# Side-chain changes in a minibinder against RsfS

The target was the ribosomal silencing factor RsfS from Peptostreptococcaceae.

Target sequence: MQTREKLKAIYKVLDEKLAKDIKVLNIEKISSVADYFVIASGSSLRQVTALEDAVNDELAKYGENPRSVEGKVSATWILMDYGDIVVNIFEPDVRQTYNLERLWVDAKVEDMETVQA

Starting binder sequence: MSESKLRAFRRLYELAKLYDSPEIRPEDRRAIQFNIRALIDYVIRRLEKSEDPRDRKAYERIVELERELDSGDNKKEVIKKLIEFLEAVFEAEQ

The predicted pose of the binder on its target:
């Protein structure tokens, strides 16, 4: 699956499952660890878990599985490493505490609304 | 050292200090380490083309720490070495 197609699928699933404040950061030119960071919030620990499950299930349809998943047990910050895309799903207070967006302020913010099929 | 490079070092330092903090939630350690690793690469990219001798020395040290972090079981000790290095960089810039 192409990176941009993966990104679209992740964004669509998060949006359909009512994730809050979905941000897509292009870090391709500023770090070799990944091409994109996706950051989203769930309104509860159950929603954070449901969002992780939904992303996992959607990408699994295409044979895409994460290299690792961190934080799933507590579900306050789940990190899913797909290699080219890293998905971060937060409970809102934890998102504010770590403020990942500030760490990566030099990254380009992708406009997912302009992406057409 | 340019302001852009100094900001990158400060962001890396802030996250490394958080990792080493006794107030860190243990369940967040791996996710924080992932972001430290990504910021190390960001810093490396800002240093690798510089001809400034101080930048060359910093580059060599950061690359060494990156290798230790990637291969070692003692990640907490490597993060402490990173903090000490960054503090020395900030001290030299005062």
């Amino acid at each position: 699956m192409q990176t941009r197609e993966k990104l679209k699928a992740i964004y669509k699933v998060l949006d359909e499952k009512l994730a809050k404040d979905i941000k897509v950061l292009n870090i391709e030119k500023i770090s070799s660890v990944a091409d994109y960071f996706v950051i989203a919030s769930g309104s509860s620990l159950r929603q954070v878990t449901a969002l992780e499950d939904a992303v996992n299930d959607e990408l699994a349809k295409y044979g895409e599985n994460p290299r690792s998943v961190e934080g799933k047990v507590s579900a306050t910050w789940i990190l899913m490493d797909y290699g080219d895309i890293v998905v971060n799903i937060f409970e809102p207070d934890v998102r504010q505490t770590y403020n990942l967006e500030r760490l990566w302020v030099d990254a380009k913010v992708e406009d997912m609304e302009t992406v057409q099929a | 050292m340019s302001e852009s490079k100094l900001r990158a070092f400060r962001r890396l330092y802030e996250l490394a200090k958080l990792y080493d903090s006794p107030e860190i939630r243990p369940e967040d350690r791996r996710a924080i380490q992932f972001n430290i690793r990504a910021l190390i690469d960001y810093v490396i990219r800002r240093l690798e083309k510089s001809e400034d001798p101080r930048d060359r020395k910093a580059y060599e040290r950061i690359v060494e720490l990156e290798r230790e972090l990637d291969s070692g079981d003692n990640k907490k000790e490597v993060i402490k070495k990173l903090i000490e290095f960054l503090e020395a960089v900030f001290e030299a810039e005062q």

Nothing was measured in the lab: every structure was predicted, and every effect was judged by a calculation on the modelled interface.

1. Changing the binder's Leu18→Trp and Tyr42→Met together was neither favored nor disfavored by the calculation. In helix 1, Trp18 kept leucine's contact with target Tyr98 and also reached target Thr97. In helix 2, Met42 stayed against target Ile30 and touched target Trp104, but lacked tyrosine's hydrogen bond to target Asp106. A gain and a loss may have cancelled, or neither change mattered much. The starting design remained the template, the sequence on which the next change was made.

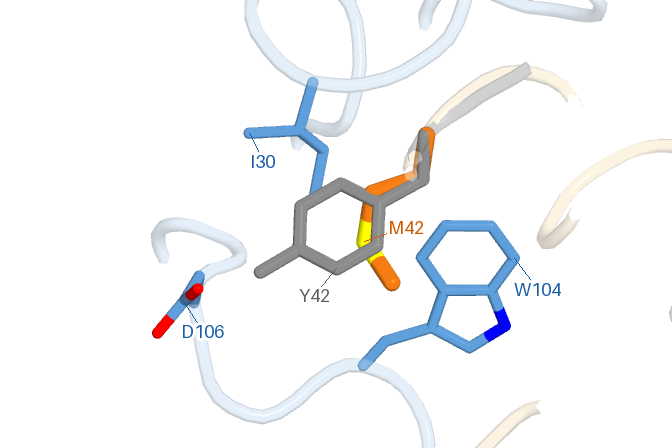
Tyr42→Met beside target Ile30, Trp104 and Asp106, with the old side chain in gray, the new one in orange and target residues in blue. Dashes in these pictures mark polar contacts in a single prediction; a bond that most other predictions lack is treated as absent in the text.

2. Leu18→His on its own was favored by the calculation. Like leucine, histidine lay against target Tyr98, and its flat, polar ring may suit a tyrosine neighbor. Elsewhere, binder Arg46 gained a salt bridge to target Asp106, while binder Arg11 traded its own bridge to that residue for a hydrogen bond to the backbone of target Arg102. These contacts offered no clear cause for the gain. His18 was carried into the template.

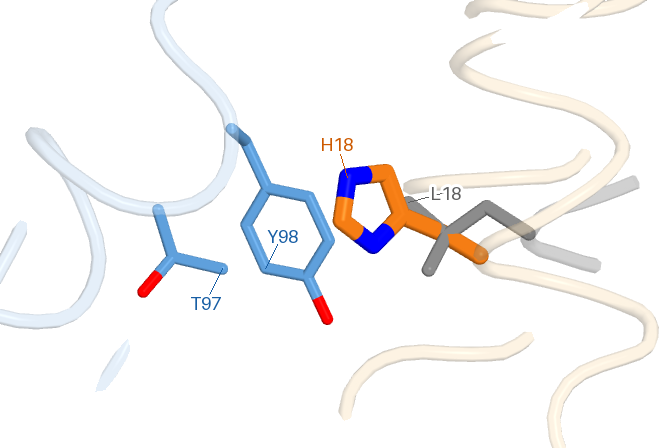
Leu18→His with target Thr97 and Tyr98.

3. The calculation favored Asn35→His, in helix 2. Asparagine had only grazed a largely hydrophobic pocket on the target. Histidine settled against target Phe37, Trp77 and Leu100 and hydrogen-bonded to target Asn88 and Trp104. Its ring offers both a flat face and nitrogens that can donate or accept hydrogen bonds, which probably suited a greasy pocket with polar groups in its lining. Binder Arg11 also regained its salt bridge to target Asp106. The template now held His18 and His35.

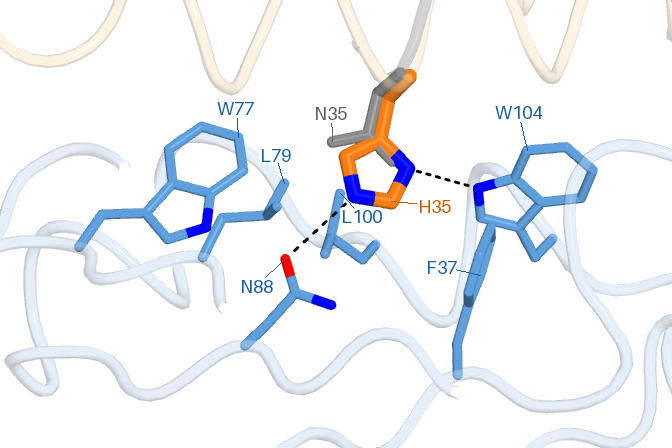
Asn35→His among target Phe37, Trp77, Leu79, Asn88, Leu100 and Trp104.

4. Lys49→Asp made no appreciable difference to the calculation. Neither side chain at this binder loop position kept up any contact with the target, which probably explains why even a charge reversal went unnoticed. The template kept Lys49.

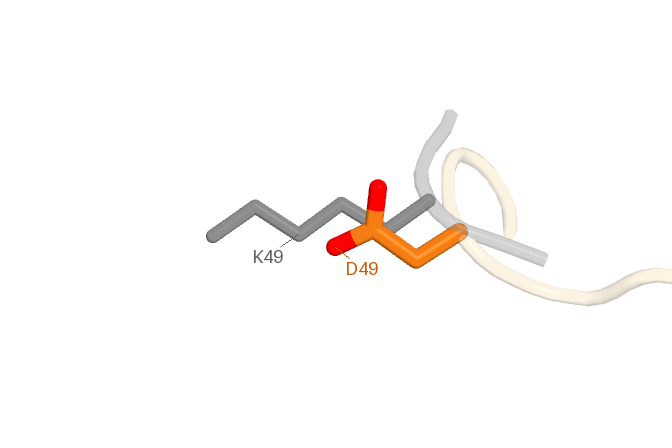
Lys49→Asp, with no target residue near enough to be drawn.

5. Tyr42→Trp was disfavored by the calculation. Tyrosine had rested against target Ile30, Trp104 and Asp106, hydrogen-bonding to the last. Tryptophan lost that bond and the Trp104 contact. Binder Arg11 and Arg46 also lost their salt bridges to target Asp106, although binder Arg7 formed one. Methionine had lacked the hydrogen bond in design 1 with no net cost, so the fit of the bulkier, rigid ring may have been part of the problem. Tyr42 stayed.

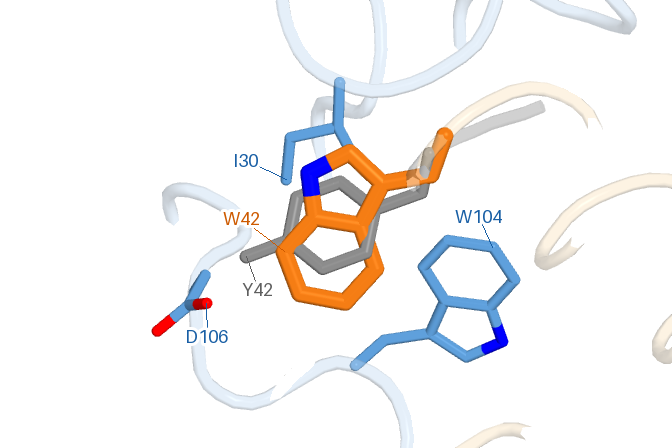
Tyr42→Trp with target Ile30, Trp104 and Asp106.

6. The pair His35→Tyr and Arg45→His was strongly disfavored. Tyr35 touched more of the pocket and still hydrogen-bonded to target Asn88, but no longer to target Trp104. Further along helix 2, Arg45 had lain against target Ser31 and Ser32, whereas the shorter histidine only skimmed target Lys29 and Ile30. Binder Asp41 also lost its hydrogen bond to target Ser31. This design alone could not divide the blame, and neither change was kept.

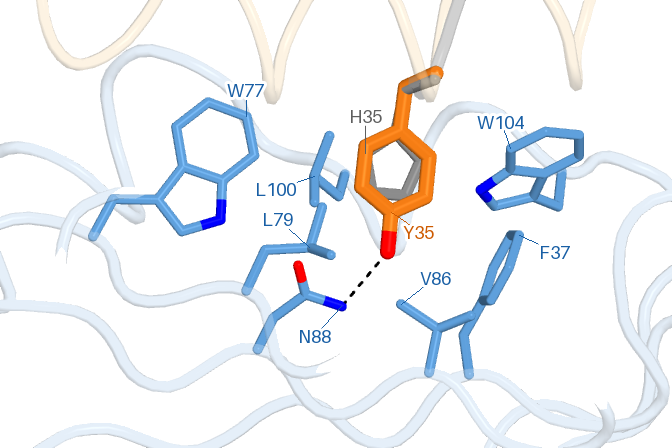
His35→Tyr among target Phe37, Trp77, Leu79, Asn88, Leu100 and Trp104.

7. With His35→Ile, the calculation strongly disfavored the design. Isoleucine preserved the contacts with target Phe37, Trp77 and Leu100, but its hydrocarbon side chain could not hydrogen-bond to target Asn88 or Trp104. Covering polar groups without giving them a partner is usually costly, and that may have happened here. The salt bridges from binder Arg11 to target Asp106 and from binder Glu14 to target Arg102 disappeared too. The template retained His35.

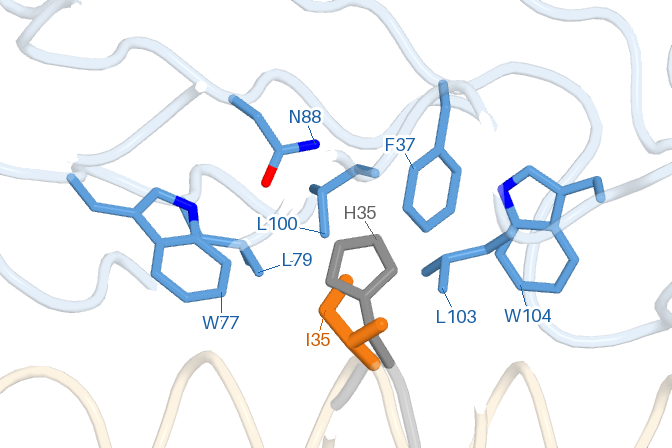
His35→Ile with target Phe37, Trp77, Asn88, Leu100 and Trp104.

8. Combining His35→Phe with Leu39→Phe was strongly disfavored by the calculation. Phe35 made broad contact with the pocket, including target Leu79 and Asn88, but formed no hydrogen bonds. One helical turn away, Phe39 added target Leu103 to leucine's contact with target Trp104. The lost polar bonds at position 35 were a plausible cause, as with isoleucine, though a cost from Phe39 could not be excluded. Both changes were dropped.

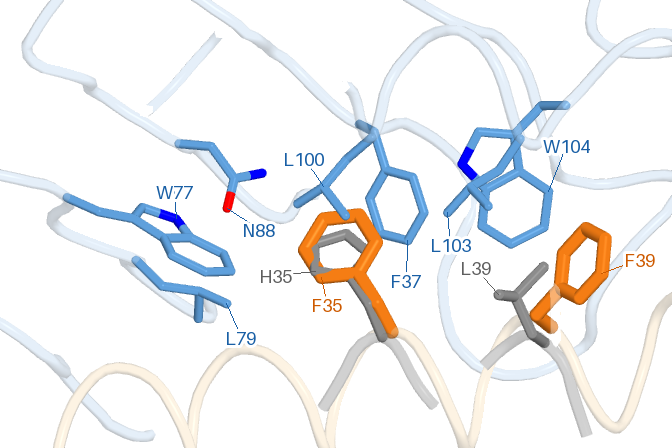
His35→Phe and Leu39→Phe with target Phe37, Trp77, Asn88, Leu100, Leu103 and Trp104.

9. Leu39→Tyr with Arg45→Ile came out about even with the template. Tyr39 lay against target Leu103 and Trp104, as phenylalanine had. Ile45 gave up arginine's contacts with target Ser31 and Ser32 for a hydrophobic one with target Ile30, and the backbones of binder Tyr42 and target Ile30 formed a hydrogen bond. Unless the changes offset each other, both positions had some latitude. The template was unchanged.

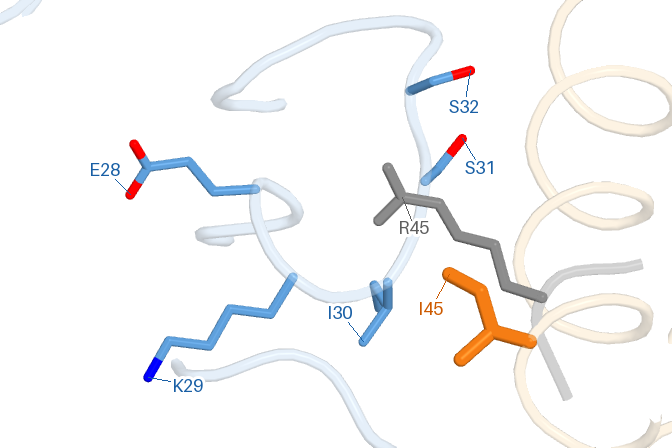
Arg45→Ile beside target Glu28, Lys29, Ile30, Ser31 and Ser32.

10. The calculation disfavored Phe34→His. This helix 2 phenylalanine had covered Phe37, Leu79 and Val86 on the target's strands. Histidine kept the aliphatic neighbors but lost target Phe37 and found no hydrogen-bond partner. The ring that suited position 35 was probably too small and polar for the hydrophobic patch next door, and Phe34 was retained.

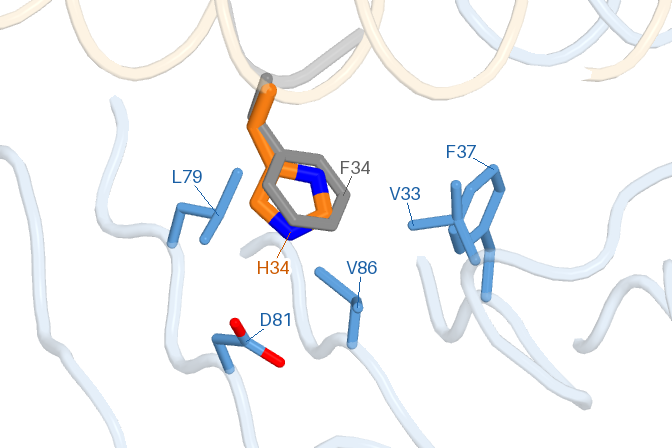
Phe34→His with target Val33, Phe37, Leu79, Asp81 and Val86.

11. Ala38→Phe, also in helix 2, was strongly disfavored. Alanine had nestled against target Val33 and Trp104, with a backbone hydrogen bond to target Ser31. Phenylalanine reached further, to target Ala34, Phe37 and Val86, but that bond vanished. So did the hydrogen bonds from binder His35 to target Trp104 and from binder Asp41 to target Ser31. The large ring seemed to have gained its contacts by displacing its neighbors. Ala38 stayed.

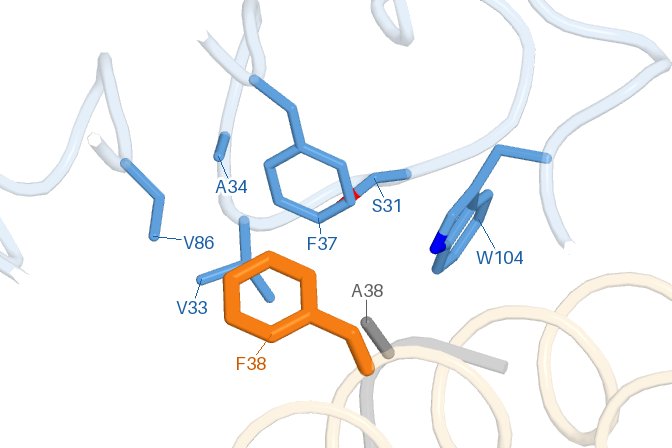
Ala38→Phe among target Ser31, Val33, Ala34, Phe37, Val86 and Trp104.

12. The calculation was indifferent to Arg25→Pro together with Asp41→Asn. In the loop before helix 2, proline lost arginine's hydrogen bond to target Thr76 and merely brushed target Tyr98. Within the helix, Asn41 preserved aspartate's hydrogen bonds to target Ser31 and Ser32, including the one to the Ser32 backbone. These neutral partners apparently did not require a negative charge. Neither change entered the template.

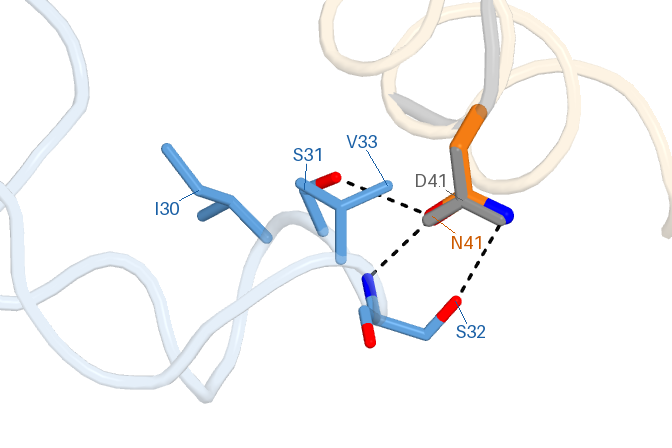
Asp41→Asn with target Ile30, Ser31, Ser32 and Val33.

13. Ala31→Leu was strongly disfavored by the calculation. The alanine methyl, early in helix 2, had sat against target Trp77 and Leu79. Leucine additionally touched target Glu70 and Ile78, but binder Asp28 lost contact with target Trp77, and binder His35 lost its hydrogen bond to target Trp104. Losses a turn away on either side suggested that the larger side chain had wedged the helix out of place. The template kept Ala31.

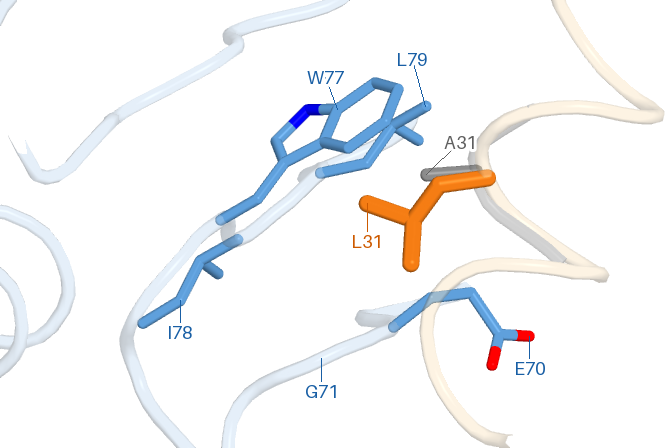
Ala31→Leu with target Glu70, Trp77, Ile78 and Leu79.

14. The calculation strongly disfavored the charge reversal Arg11→Asp in helix 1. Arginine had leaned on target Leu103 and formed a salt bridge with target Asp106. Aspartate still touched target Leu103 and paired with target Arg102 instead. Design 2 had been favored despite losing the Asp106 bridge, so that loss was unlikely to be the whole story. Placing a negative charge near the target's aspartate, or removing arginine's long aliphatic stem, may have added to the cost. Arg11 was retained.

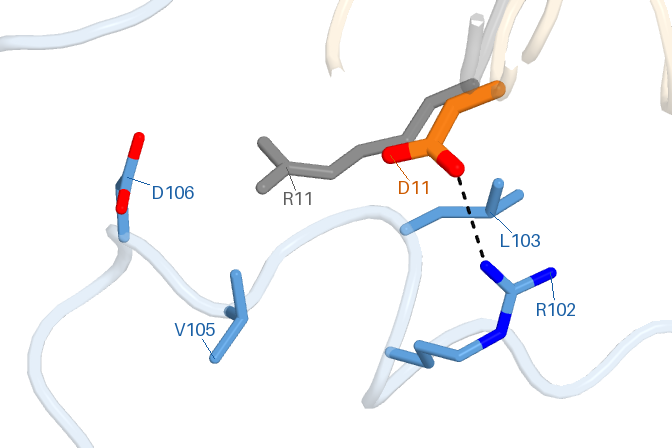
Arg11→Asp with target Arg102, Leu103, Val105 and Asp106.

15. Ala31→Phe was strongly disfavored as well. The prediction could not place this binder on the target with confidence, so there were no reliable new contacts to read. Given the result with leucine, the space alanine occupied against target Trp77 and Leu79 was probably too tight for a benzene ring. The change was discarded.

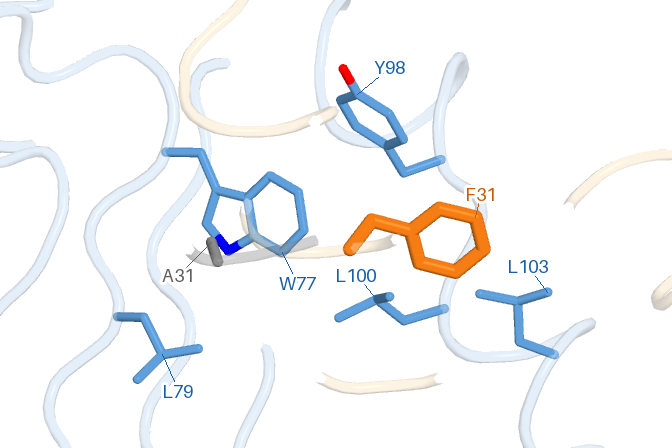
Ala31→Phe laid onto the template's pose, with target Trp77, Leu79, Tyr98, Leu100 and Leu103.

16. His35→Tyr, this time alone, was strongly disfavored by the calculation. The tyrosine of design 6 was therefore enough to cause a large drop without the change at position 45. It again spread across the pocket and hydrogen-bonded to target Asn88, but not to target Trp104. Isoleucine and phenylalanine had also missed that bond, suggesting that histidine's compact shape and ability to satisfy both partners mattered more than broad contact. His35 remained in the template.

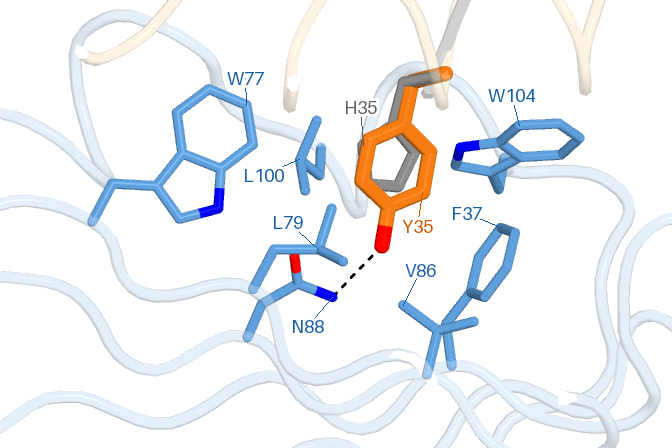
His35→Tyr with target Phe37, Trp77, Leu79, Val86, Asn88, Leu100 and Trp104.

17. Asp41→Asn combined with Arg46→Met was favored by the calculation. Asn41 maintained the hydrogen bonds to target Ser31 and Ser32. Met46, in helix 2, gave up arginine's salt bridge to target Asp106 and had no lasting target contact. Nearby, binder Leu39 reached target Leu103 and binder Arg45 shifted from target Ser32 to Ile30. The contacts did not clearly explain the gain, and since Asn41 had been even with the template alongside a different change in design 12, neither change could be credited alone. Both joined the template.

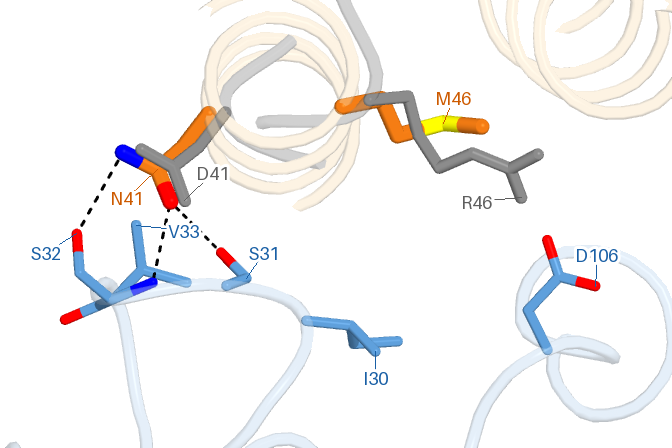
Asp41→Asn and Arg46→Met with target Ile30, Ser31, Ser32, Val33 and Asp106.

18. The calculation strongly disfavored Ala31→Ile. Like leucine, isoleucine extended beyond target Trp77 and Leu79 to target Glu70 and Ile78. Binder Asp28 lost both its contact with target Trp77 and its hydrogen bond to target Tyr98. Every larger residue tried here had fared much worse than alanine, consistent with a shortage of room, and Ala31 stayed.

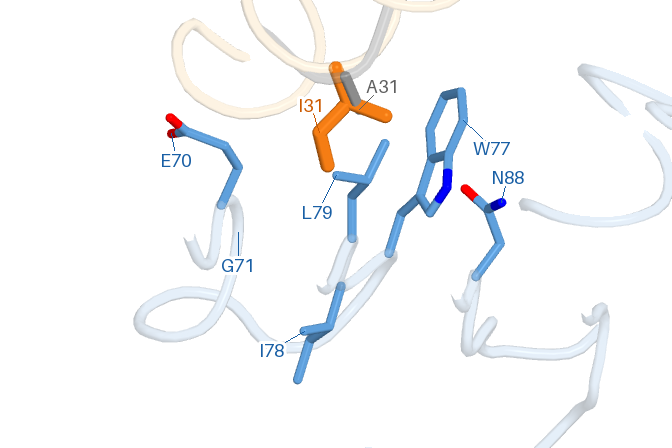
Ala31→Ile with target Glu70, Trp77, Ile78 and Leu79.

19. Glu27→Asp, near the start of helix 2, was neither favored nor disfavored. Glutamate had simply touched target Ser74. The shorter aspartate hydrogen-bonded to that serine's side chain and backbone and also met target Gly71. Such bonds at the rim of an interface compete with water, which may be why they brought no benefit. The template kept Glu27.

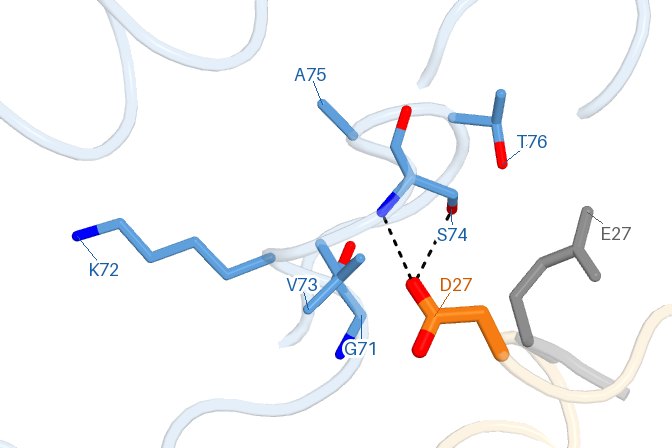
Glu27→Asp beside target Gly71, Val73, Ser74 and Thr76.

The best design overall was design 17, carrying Leu18→His, Asn35→His, Asp41→Asn and Arg46→Met. The calculation strongly favored it over the starting binder, and its interface was predicted with confidence.

Final binder sequence: MSESKLRAFRRLYELAKHYDSPEIRPEDRRAIQFHIRALINYVIRMLEKSEDPRDRKAYERIVELERELDSGDNKKEVIKKLIEFLEAVFEAEQ

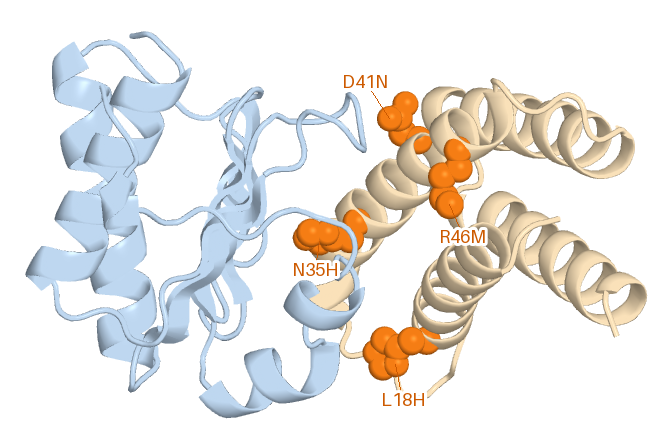
The whole final complex, with the target in pale blue, the binder in pale orange and the side chains that differ from the start as orange spheres.

For this target, the predictions favor a binder whose helix 2 fits closely against the hydrophobic surface formed by target Phe37, Trp77, Leu79 and Trp104. On that helix they favor small alanines at 31 and 38, a hydrophobic phenylalanine at 34, and histidine at 35, which fills its pocket while hydrogen-bonding to target Asn88 and Trp104. Binder Asp28 and Ile32 also met target Trp77 and Tyr98 in the model, but were never varied.

Around this core, the predictions favor a positive arginine at binder position 11, near target Asp106, and histidine at 18, which hydrogen-bonded to target Tyr98 in the final model. They favor tyrosine over tryptophan at 42, and accept asparagine or aspartate at 41 facing the target's serines, with the Asn41 and Met46 pair preferred. Binder positions 27 and 49 tolerated the changes tried, as did 25, 39 and 45 in certain paired changes.

The predictions argue against bulk at binder positions 31 and 38, histidine at 34, a negative charge at 11, and tyrosine or purely hydrophobic side chains at 35. In the core, larger side chains that touched more of the target were repeatedly disfavored, and those designs had also lost hydrogen bonds that the template made.